# A nanobody against the UPF0235 protein BJI67_14490

The surface covered by this nanobody was made of two stretches of the target that lie far apart in sequence: strands and a connecting loop near the N-terminus, and a long loop running out to the C-terminus. Both mixed leucines with charged and polar side chains. The target was the UPF0235 protein BJI67_14490 from Acidihalobacter, or possibly one domain of it.

Target sequence: MDDATPDSSPCRRRGNDLLLAVRVQPRASRAKLGEVTNGRLRIYLSAPPTDGQANAQLIELVAKAFGTAKTRVQLLRGGQSRDKDLLIGAPTRLPSSLSDTAE

Starting nanobody: QVQLQESGGGLVQPGGSLRLSCAASGRTFSGYAMGWFRQAPGKGREFVASIIWSFGLTDYTDSVKGRFTISRDNAKNTMYLQMNNLKPEDTATYYCARGGPGKEVRLAANYDHWGQGTQVTVSS

The predicted pose of the binder on its target:
Amino acid sequence: MDDATPDSSPCRRRGNDLLLAVRVQPRASRAKLGEVTNGRLRIYLSAPPTDGQANAQLIELVAKAFGTAKTRVQLLRGGQSRDKDLLIGAPTRLPSSLSDTAE
Amino acid sequence: QVQLQESGGGLVQPGGSLRLSCAASGRTFSGYAMGWFRQAPGKGREFVASIIWSFGLTDYTDSVKGRFTISRDNAKNTMYLQMNNLKPEDTATYYCARGGPGKEVRLAANYDHWGQGTQVTVSS
């Protein structure tokens, strides 16, 4: 079977947690979730691209968007990269950009 | 439009079990959260459990963790609540509900469709 990540989906279930692939865009005017492109959710951050501040802002934004505590959001890969993989523990919602919306 | 029908309530002794069902008619629940809420006499409506339909992700209020299990059957368009080790404090009318995508699952205000309720009584 294909051992690559899902082509179009940035998000996979892992038990009651989610794995989330993101692409960070630093130096934005404000922090926000963007659109999905190339299998990654674009996340705009206002912090400089230094790992300490940008990574902290990323964790806080993702925790809020998915309705979980900051301590349940873990950076698994990409500490020094714009392409990052996160583990999101016990989320209580999905952001609308990731929801499979019924019409 | 979607309509929700609960069933499976009843009278049970402490320590007993019940399984509630919530059958839905109409469109599928993909993208929605489904929830169970309960209301005891003289009290407000309390969150019990939820499932985010597309991923099967669950959430529970602390008092029911380890005792209650929410689940779904896509083919039957039905949600379930398995309630084990029931206590007198679980006595309430239980409601199933559907909430919109992207909304916090614990807040009753985020649910736009509700069933009529089914009574669960745990009598010592």

All structures and binding outcomes here were predicted by a computer model that scores the interface, and none was measured. Numbering runs sequentially along each chain, without an antibody scheme. Every substitution was in the nanobody, and each variant was built on and compared with the best design so far, the incumbent.

## The three CDRs at the starting interface

We begin with E104N, in CDR3. The glutamate had made a hydrogen bond to target T92 and a salt bridge with target R93. Computed binding went down. The model could not place the variant with confidence, perhaps because this version of the interface relied on the charge pair.

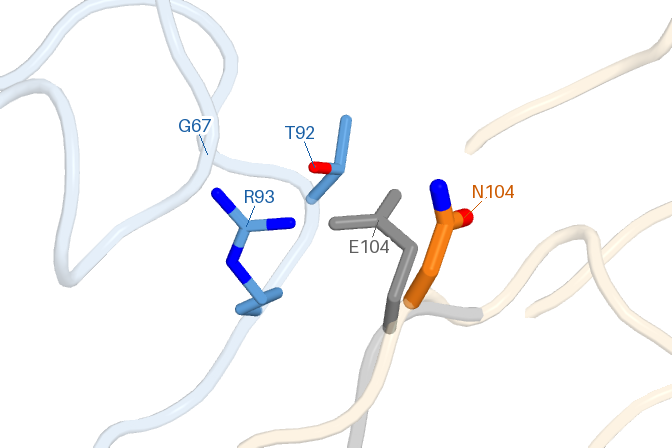
E104N near target T92 and R93, with the old side chain gray, the new one orange and target residues blue, as in all the close-ups. Only one of the repeated predictions is pictured each time, with dashes for its possible hydrogen bonds; the text counts only contacts that most of the models share.

G99P, also in CDR3, replaced a glycine that had no steady contact with the target. The predicted effect was negative, and no reliable pose emerged. Proline restricts the backbone, and in this sequence it may have favored an unhelpful loop shape.

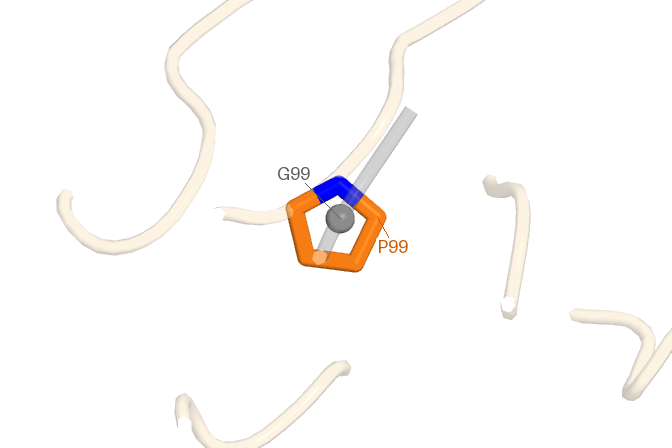
G99P overlaid on the incumbent's pose, with no target residue close enough to draw.

In CDR1, F29S exchanged a phenylalanine, likewise without a steady target contact, for a small polar residue. It was expected to reduce affinity. The binding mode became uncertain, and since no direct contact was at stake, any explanation would be indirect, such as weaker support for the loop.

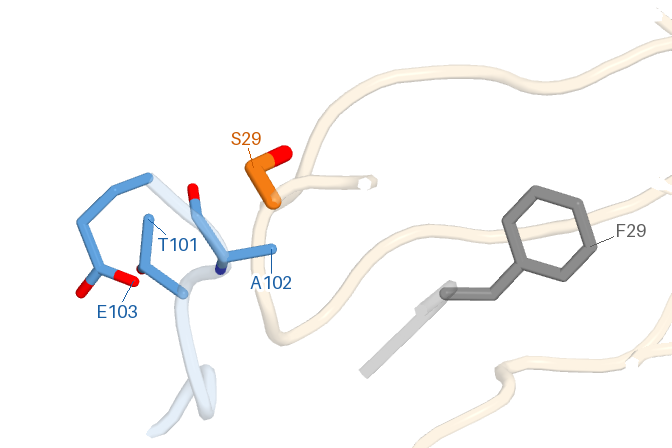
F29S overlaid on the incumbent's pose, near target T101, A102 and E103.

I52V+F55I+D59E changed three CDR2 residues. I52 had rested against target R93 and L94, and D59 had grazed target T92. F55 had lain against target C11, L18 and L94, with a backbone hydrogen bond to target R13. The variant was inferior by the score and had no dependable pose. Two hydrophobic side chains had shrunk at once, but no single substitution could be blamed.

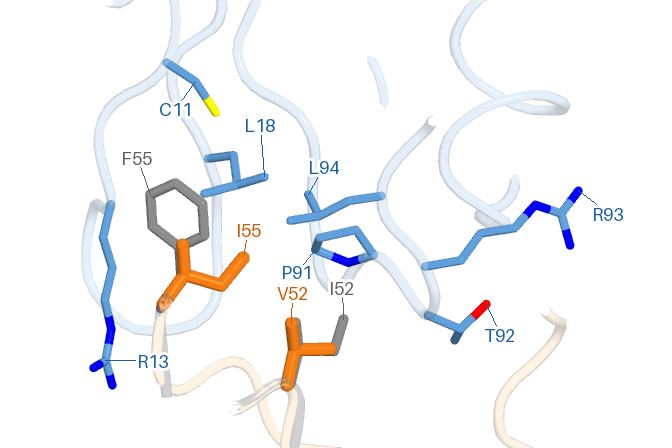
I52V and F55I overlaid on the incumbent's pose, with target C11, R13, L18 and P91 to L94.

F29S+I52F+E104N touched all three CDRs. As before, F29 had no steady partner, I52 met target R93 and L94, and E104 bonded to target T92 and R93. Computed binding went up, and this became the incumbent.

F52 now covered target T92 as well as R93 and L94. N104 kept the hydrogen bond to target T92 without the salt bridge, and S29 brushed target A102. Two of these substitutions had been unfavorable alone, so it is tempting to credit the larger ring at position 52. But I52F was never tested by itself, and the gain belonged to the combination.

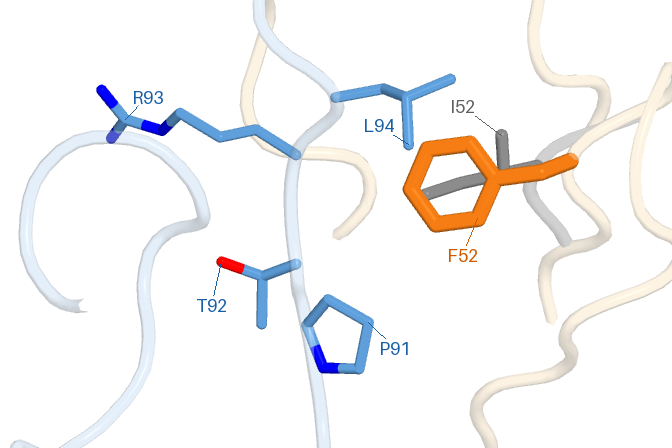
I52F beside target P91, T92, R93 and L94.

## CDR2 and CDR3 around target T92 to L94

G102W put the largest side chain on a CDR3 glycine whose backbone was hydrogen-bonded to that of target L94. The predicted effect was negative. The model found no convincing placement, which suggested that so close an approach of two backbones left little room for tryptophan.

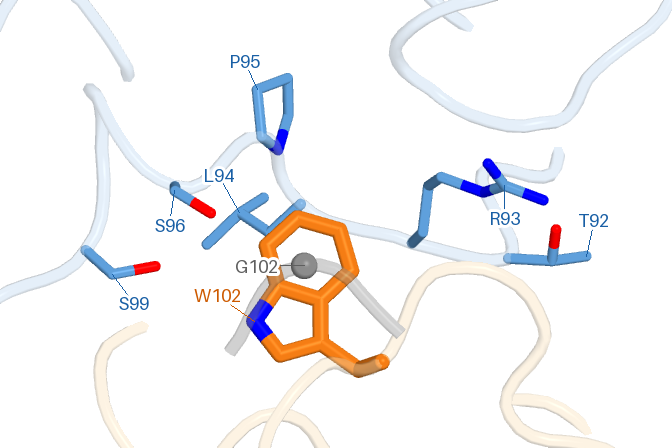
G102W overlaid on the incumbent's pose, near target T92 to S96 and S99.

F55L removed the CDR2 ring that had lain against target C11, L18 and L94. This was expected to enhance affinity, and it was carried forward. The leucine made only light contact with target C11, R12, R13, L18 and L94. Those contacts did not explain the gain, though a smaller, still hydrophobic side chain may have let the loop settle more easily.

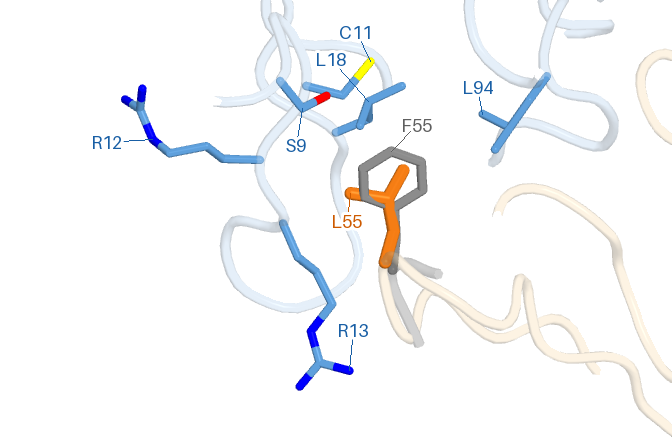
F55L among target C11, R12, R13, L18 and L94.

F52L made the same exchange three residues away, where the ring rested on target R93 and L94. Computed binding fell sharply, and the pose was no longer trustworthy. A flat ring can lie across an arginine side chain and a leucine together, and the smaller replacement probably could not supply that surface.

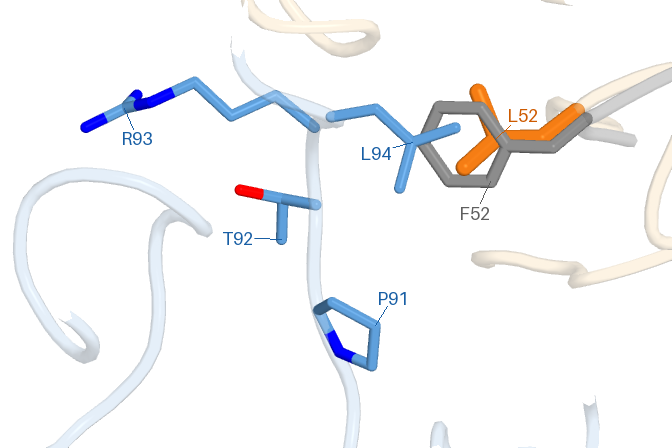
F52L beside target P91, T92, R93 and L94.

N104E restored the original glutamate where asparagine had been hydrogen-bonding to target T92. Predicted affinity was essentially unchanged, so N104 stayed. The glutamate kept that bond, leaned against the threonine and regained the salt bridge with target R93. The charge that had seemed important at the start was apparently dispensable once the other contacts had changed.

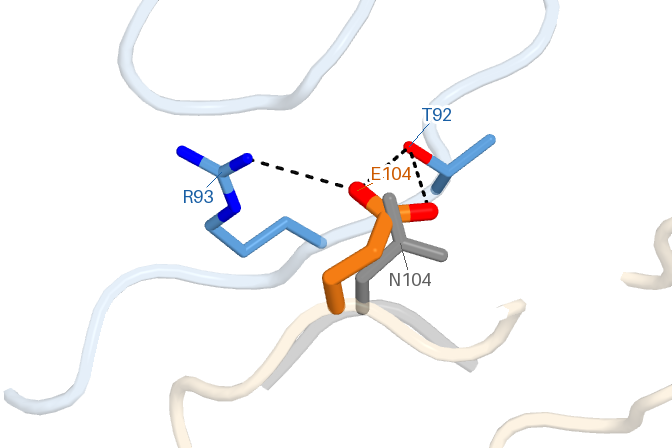
N104E beside target T92 and R93.

F52D placed a negative charge where the ring had met target R93 and L94. The predicted effect was strongly negative, with no credible pose. A nearby arginine did not make this a good site for an acid. Taken with F52L, the result suggested that the position needed a broad nonpolar face.

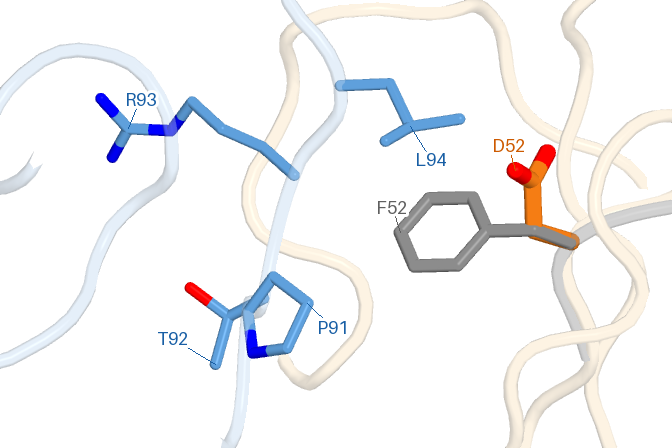
F52D overlaid on the incumbent's pose, with target P91 to L94.

V105I added one carbon to a CDR3 valine that lay against target T92 and shared a backbone-to-backbone hydrogen bond with it. The two designs were about level by the score, and valine was kept. Isoleucine preserved both interactions, as one might expect of another β-branched hydrophobic residue, and gained no new partner.

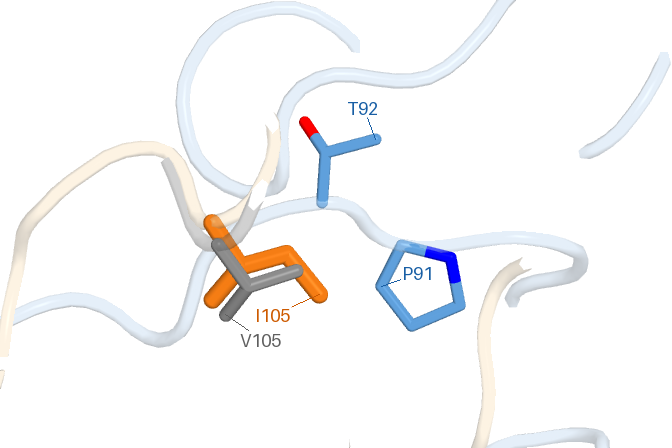
V105I next to target P91 and T92.

## The N-terminal patch and the C-terminal loop

L57I moved the branch point of a CDR2 side chain that had rested on target R13, N16, D17 and L18. Computed binding rose, giving a new incumbent. The isoleucine gave up target D17, kept the other three and reached target P91. It thus linked the two stretches of the site, and trading an acidic neighbor for a nonpolar one may have suited it.

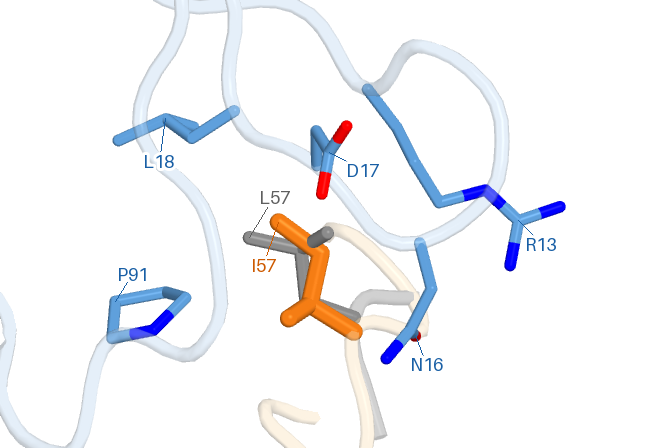
L57I among target R13, N16, D17, L18 and P91.

L55F+T58V+P101E changed two positions in CDR2 and one in CDR3. In the incumbent, L55 touched target R12 and L94 and made a backbone hydrogen bond to target R13. T58 bonded to target N16 through both backbone and side chain, and P101 lay against target S99. The combination was expected to reduce affinity.

F55 recovered its contacts with target C11, L18 and L94, and I57 touched target D17, but the nanobody's G56 lost a backbone bond to target R13. V58, having no hydroxyl, kept only the backbone bond to target N16, while E101 found no steady partner. Any of the three substitutions could have contributed.

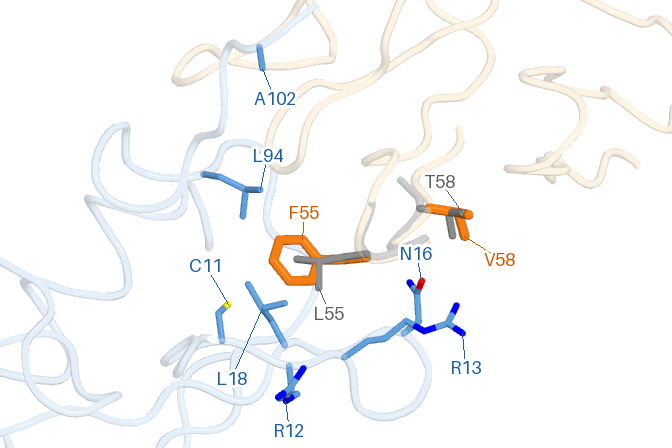
L55F and T58V with target C11, R12, R13, N16, L18 and L94.

G102W was then tried on this newer incumbent, where the glycine still bonded to the backbone of target L94. Computed binding dropped steeply, and again the model could not settle on a pose. Two backgrounds now pointed to the same inference: this turn needed glycine's small size or its backbone freedom.

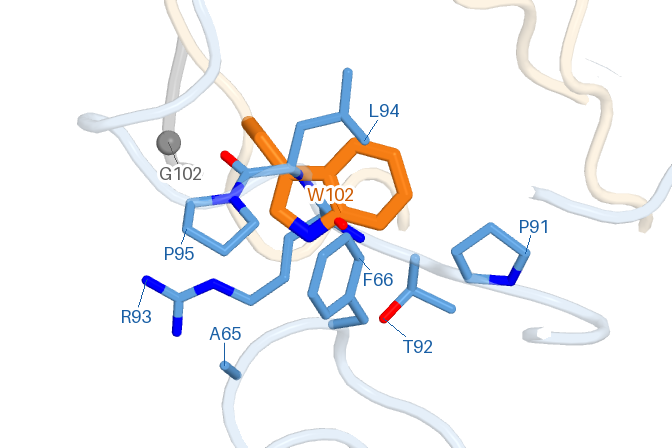
G102W overlaid on the incumbent's pose, near target A65, F66 and P91 to P95.

S30K lengthened a CDR1 serine that had skimmed target S99, D100 and E103. The predicted effect was neutral, and serine remained. The lysine lay against target E103 without forming a salt bridge. Elsewhere, the nanobody's S54 gained contact with target A102 and its G56 lost the bond to target R13, so gains and losses may have cancelled.

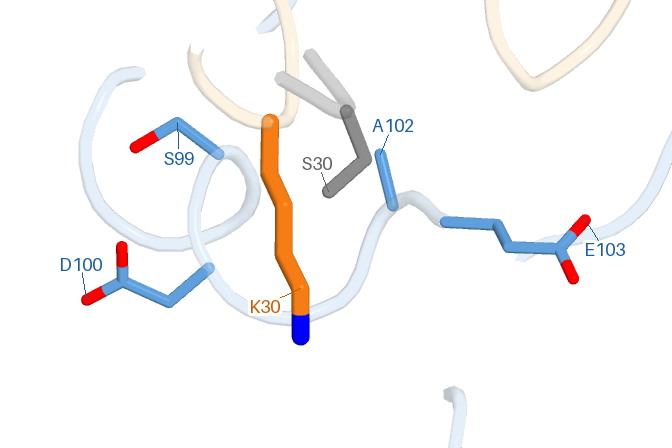
S30K near target S99, D100, A102 and E103.

## CDR3 along the C-terminal loop

G99P came up again, with the glycine still making no steady target contact. It was expected to enhance affinity greatly, and the variant took over as incumbent.

The proline had no steady contact either, but its surroundings changed. Y32, in CDR1, now hydrogen-bonded to the backbone of target L94 and rested against target L94 and S99, while the nanobody's G102 lost its backbone bond to L94. The proline probably reshaped or stiffened CDR3 in a way that admitted the tyrosine. It had been unfavorable in the starting design, so its benefit seemed to depend on some of the five substitutions adopted since.

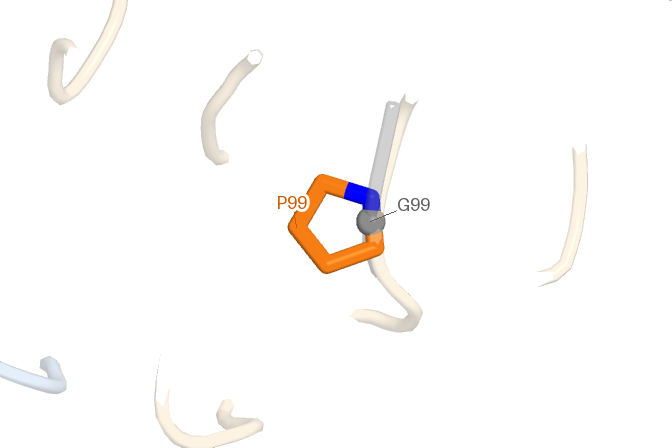
G99P, with no target residue near enough to be drawn.

P101M replaced a CDR3 proline that only brushed target S99. The variant was inferior by the score. Methionine made fuller contact with that serine, but over in CDR2, L55 lost target C11 and L18. A more flexible CDR3 may have shifted the whole nanobody, giving up hydrophobic contacts for a small local gain.

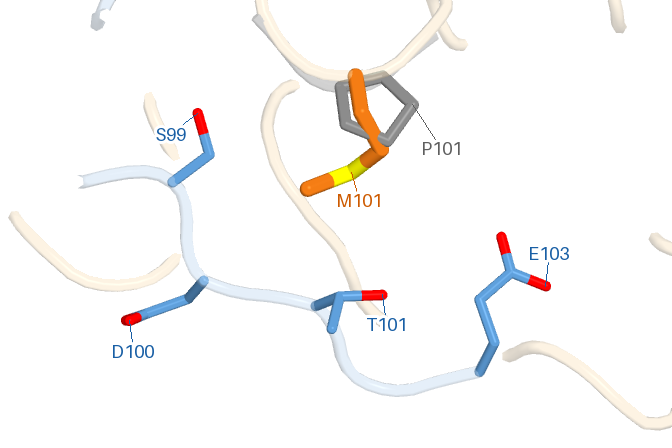
P101M near target S99, D100, T101 and E103.

V105E put a charge on the valine that lay against target T92 and paired with its backbone. Computed binding went down by a wide margin, leaving no reliable pose. Since isoleucine had been tolerated, the position appeared to favor a nonpolar, β-branched residue, even with target R93 nearby.

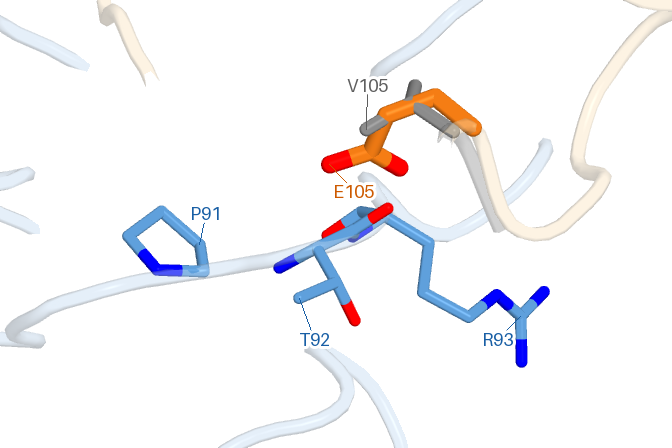
V105E overlaid on the incumbent's pose, with target P91, T92 and R93.

## The interface as a whole

The best design overall carried F29S+I52F+F55L+L57I+G99P+E104N. It was far superior to the start by the score, and its interface was modelled with confidence.

Final nanobody: QVQLQESGGGLVQPGGSLRLSCAASGRTSSGYAMGWFRQAPGKGREFVASIFWSLGITDYTDSVKGRFTISRDNAKNTMYLQMNNLKPEDTATYYCARPGPGKNVRLAANYDHWGQGTQVTVSS

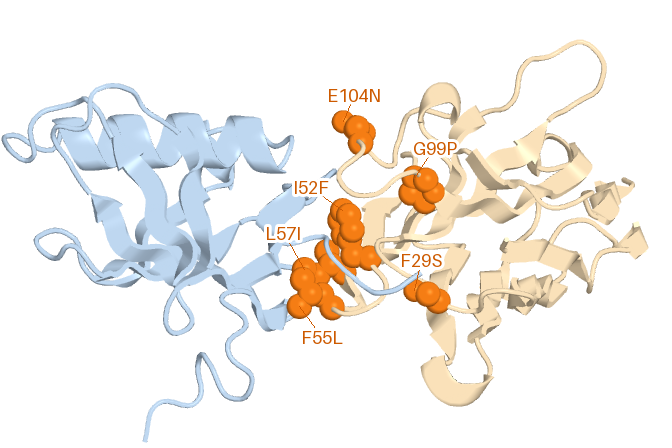
The final complex, with the target pale blue, the nanobody pale orange and the side chains that differ from the start as orange spheres.

What did this target want? The predictions favored a binder that gripped target P91 to L94 with a broad aromatic ring at position 52 and a nonpolar, β-branched residue at 105. Position 104 supplied a hydrogen bond to target T92, and either asparagine or glutamate served in the improved background. On the N-terminal patch, the model preferred leucine at 55 against target C11, R12 and L18, and isoleucine at 57, reaching from target R13, N16 and L18 to P91. T58 added two hydrogen bonds to target N16, though their value was never isolated.

In CDR3, the predictions favored glycine at 102, proline at 101 and, once the rest of the interface had changed, proline at 99, which came with Y32 engaging target L94. They argued against bulk at 102, a smaller side chain at 52, and acids at 52 or 105 despite the neighboring arginine. Added charge pairing brought no computed gain, whereas hydrophobic fit and loop shape appeared to count for much more.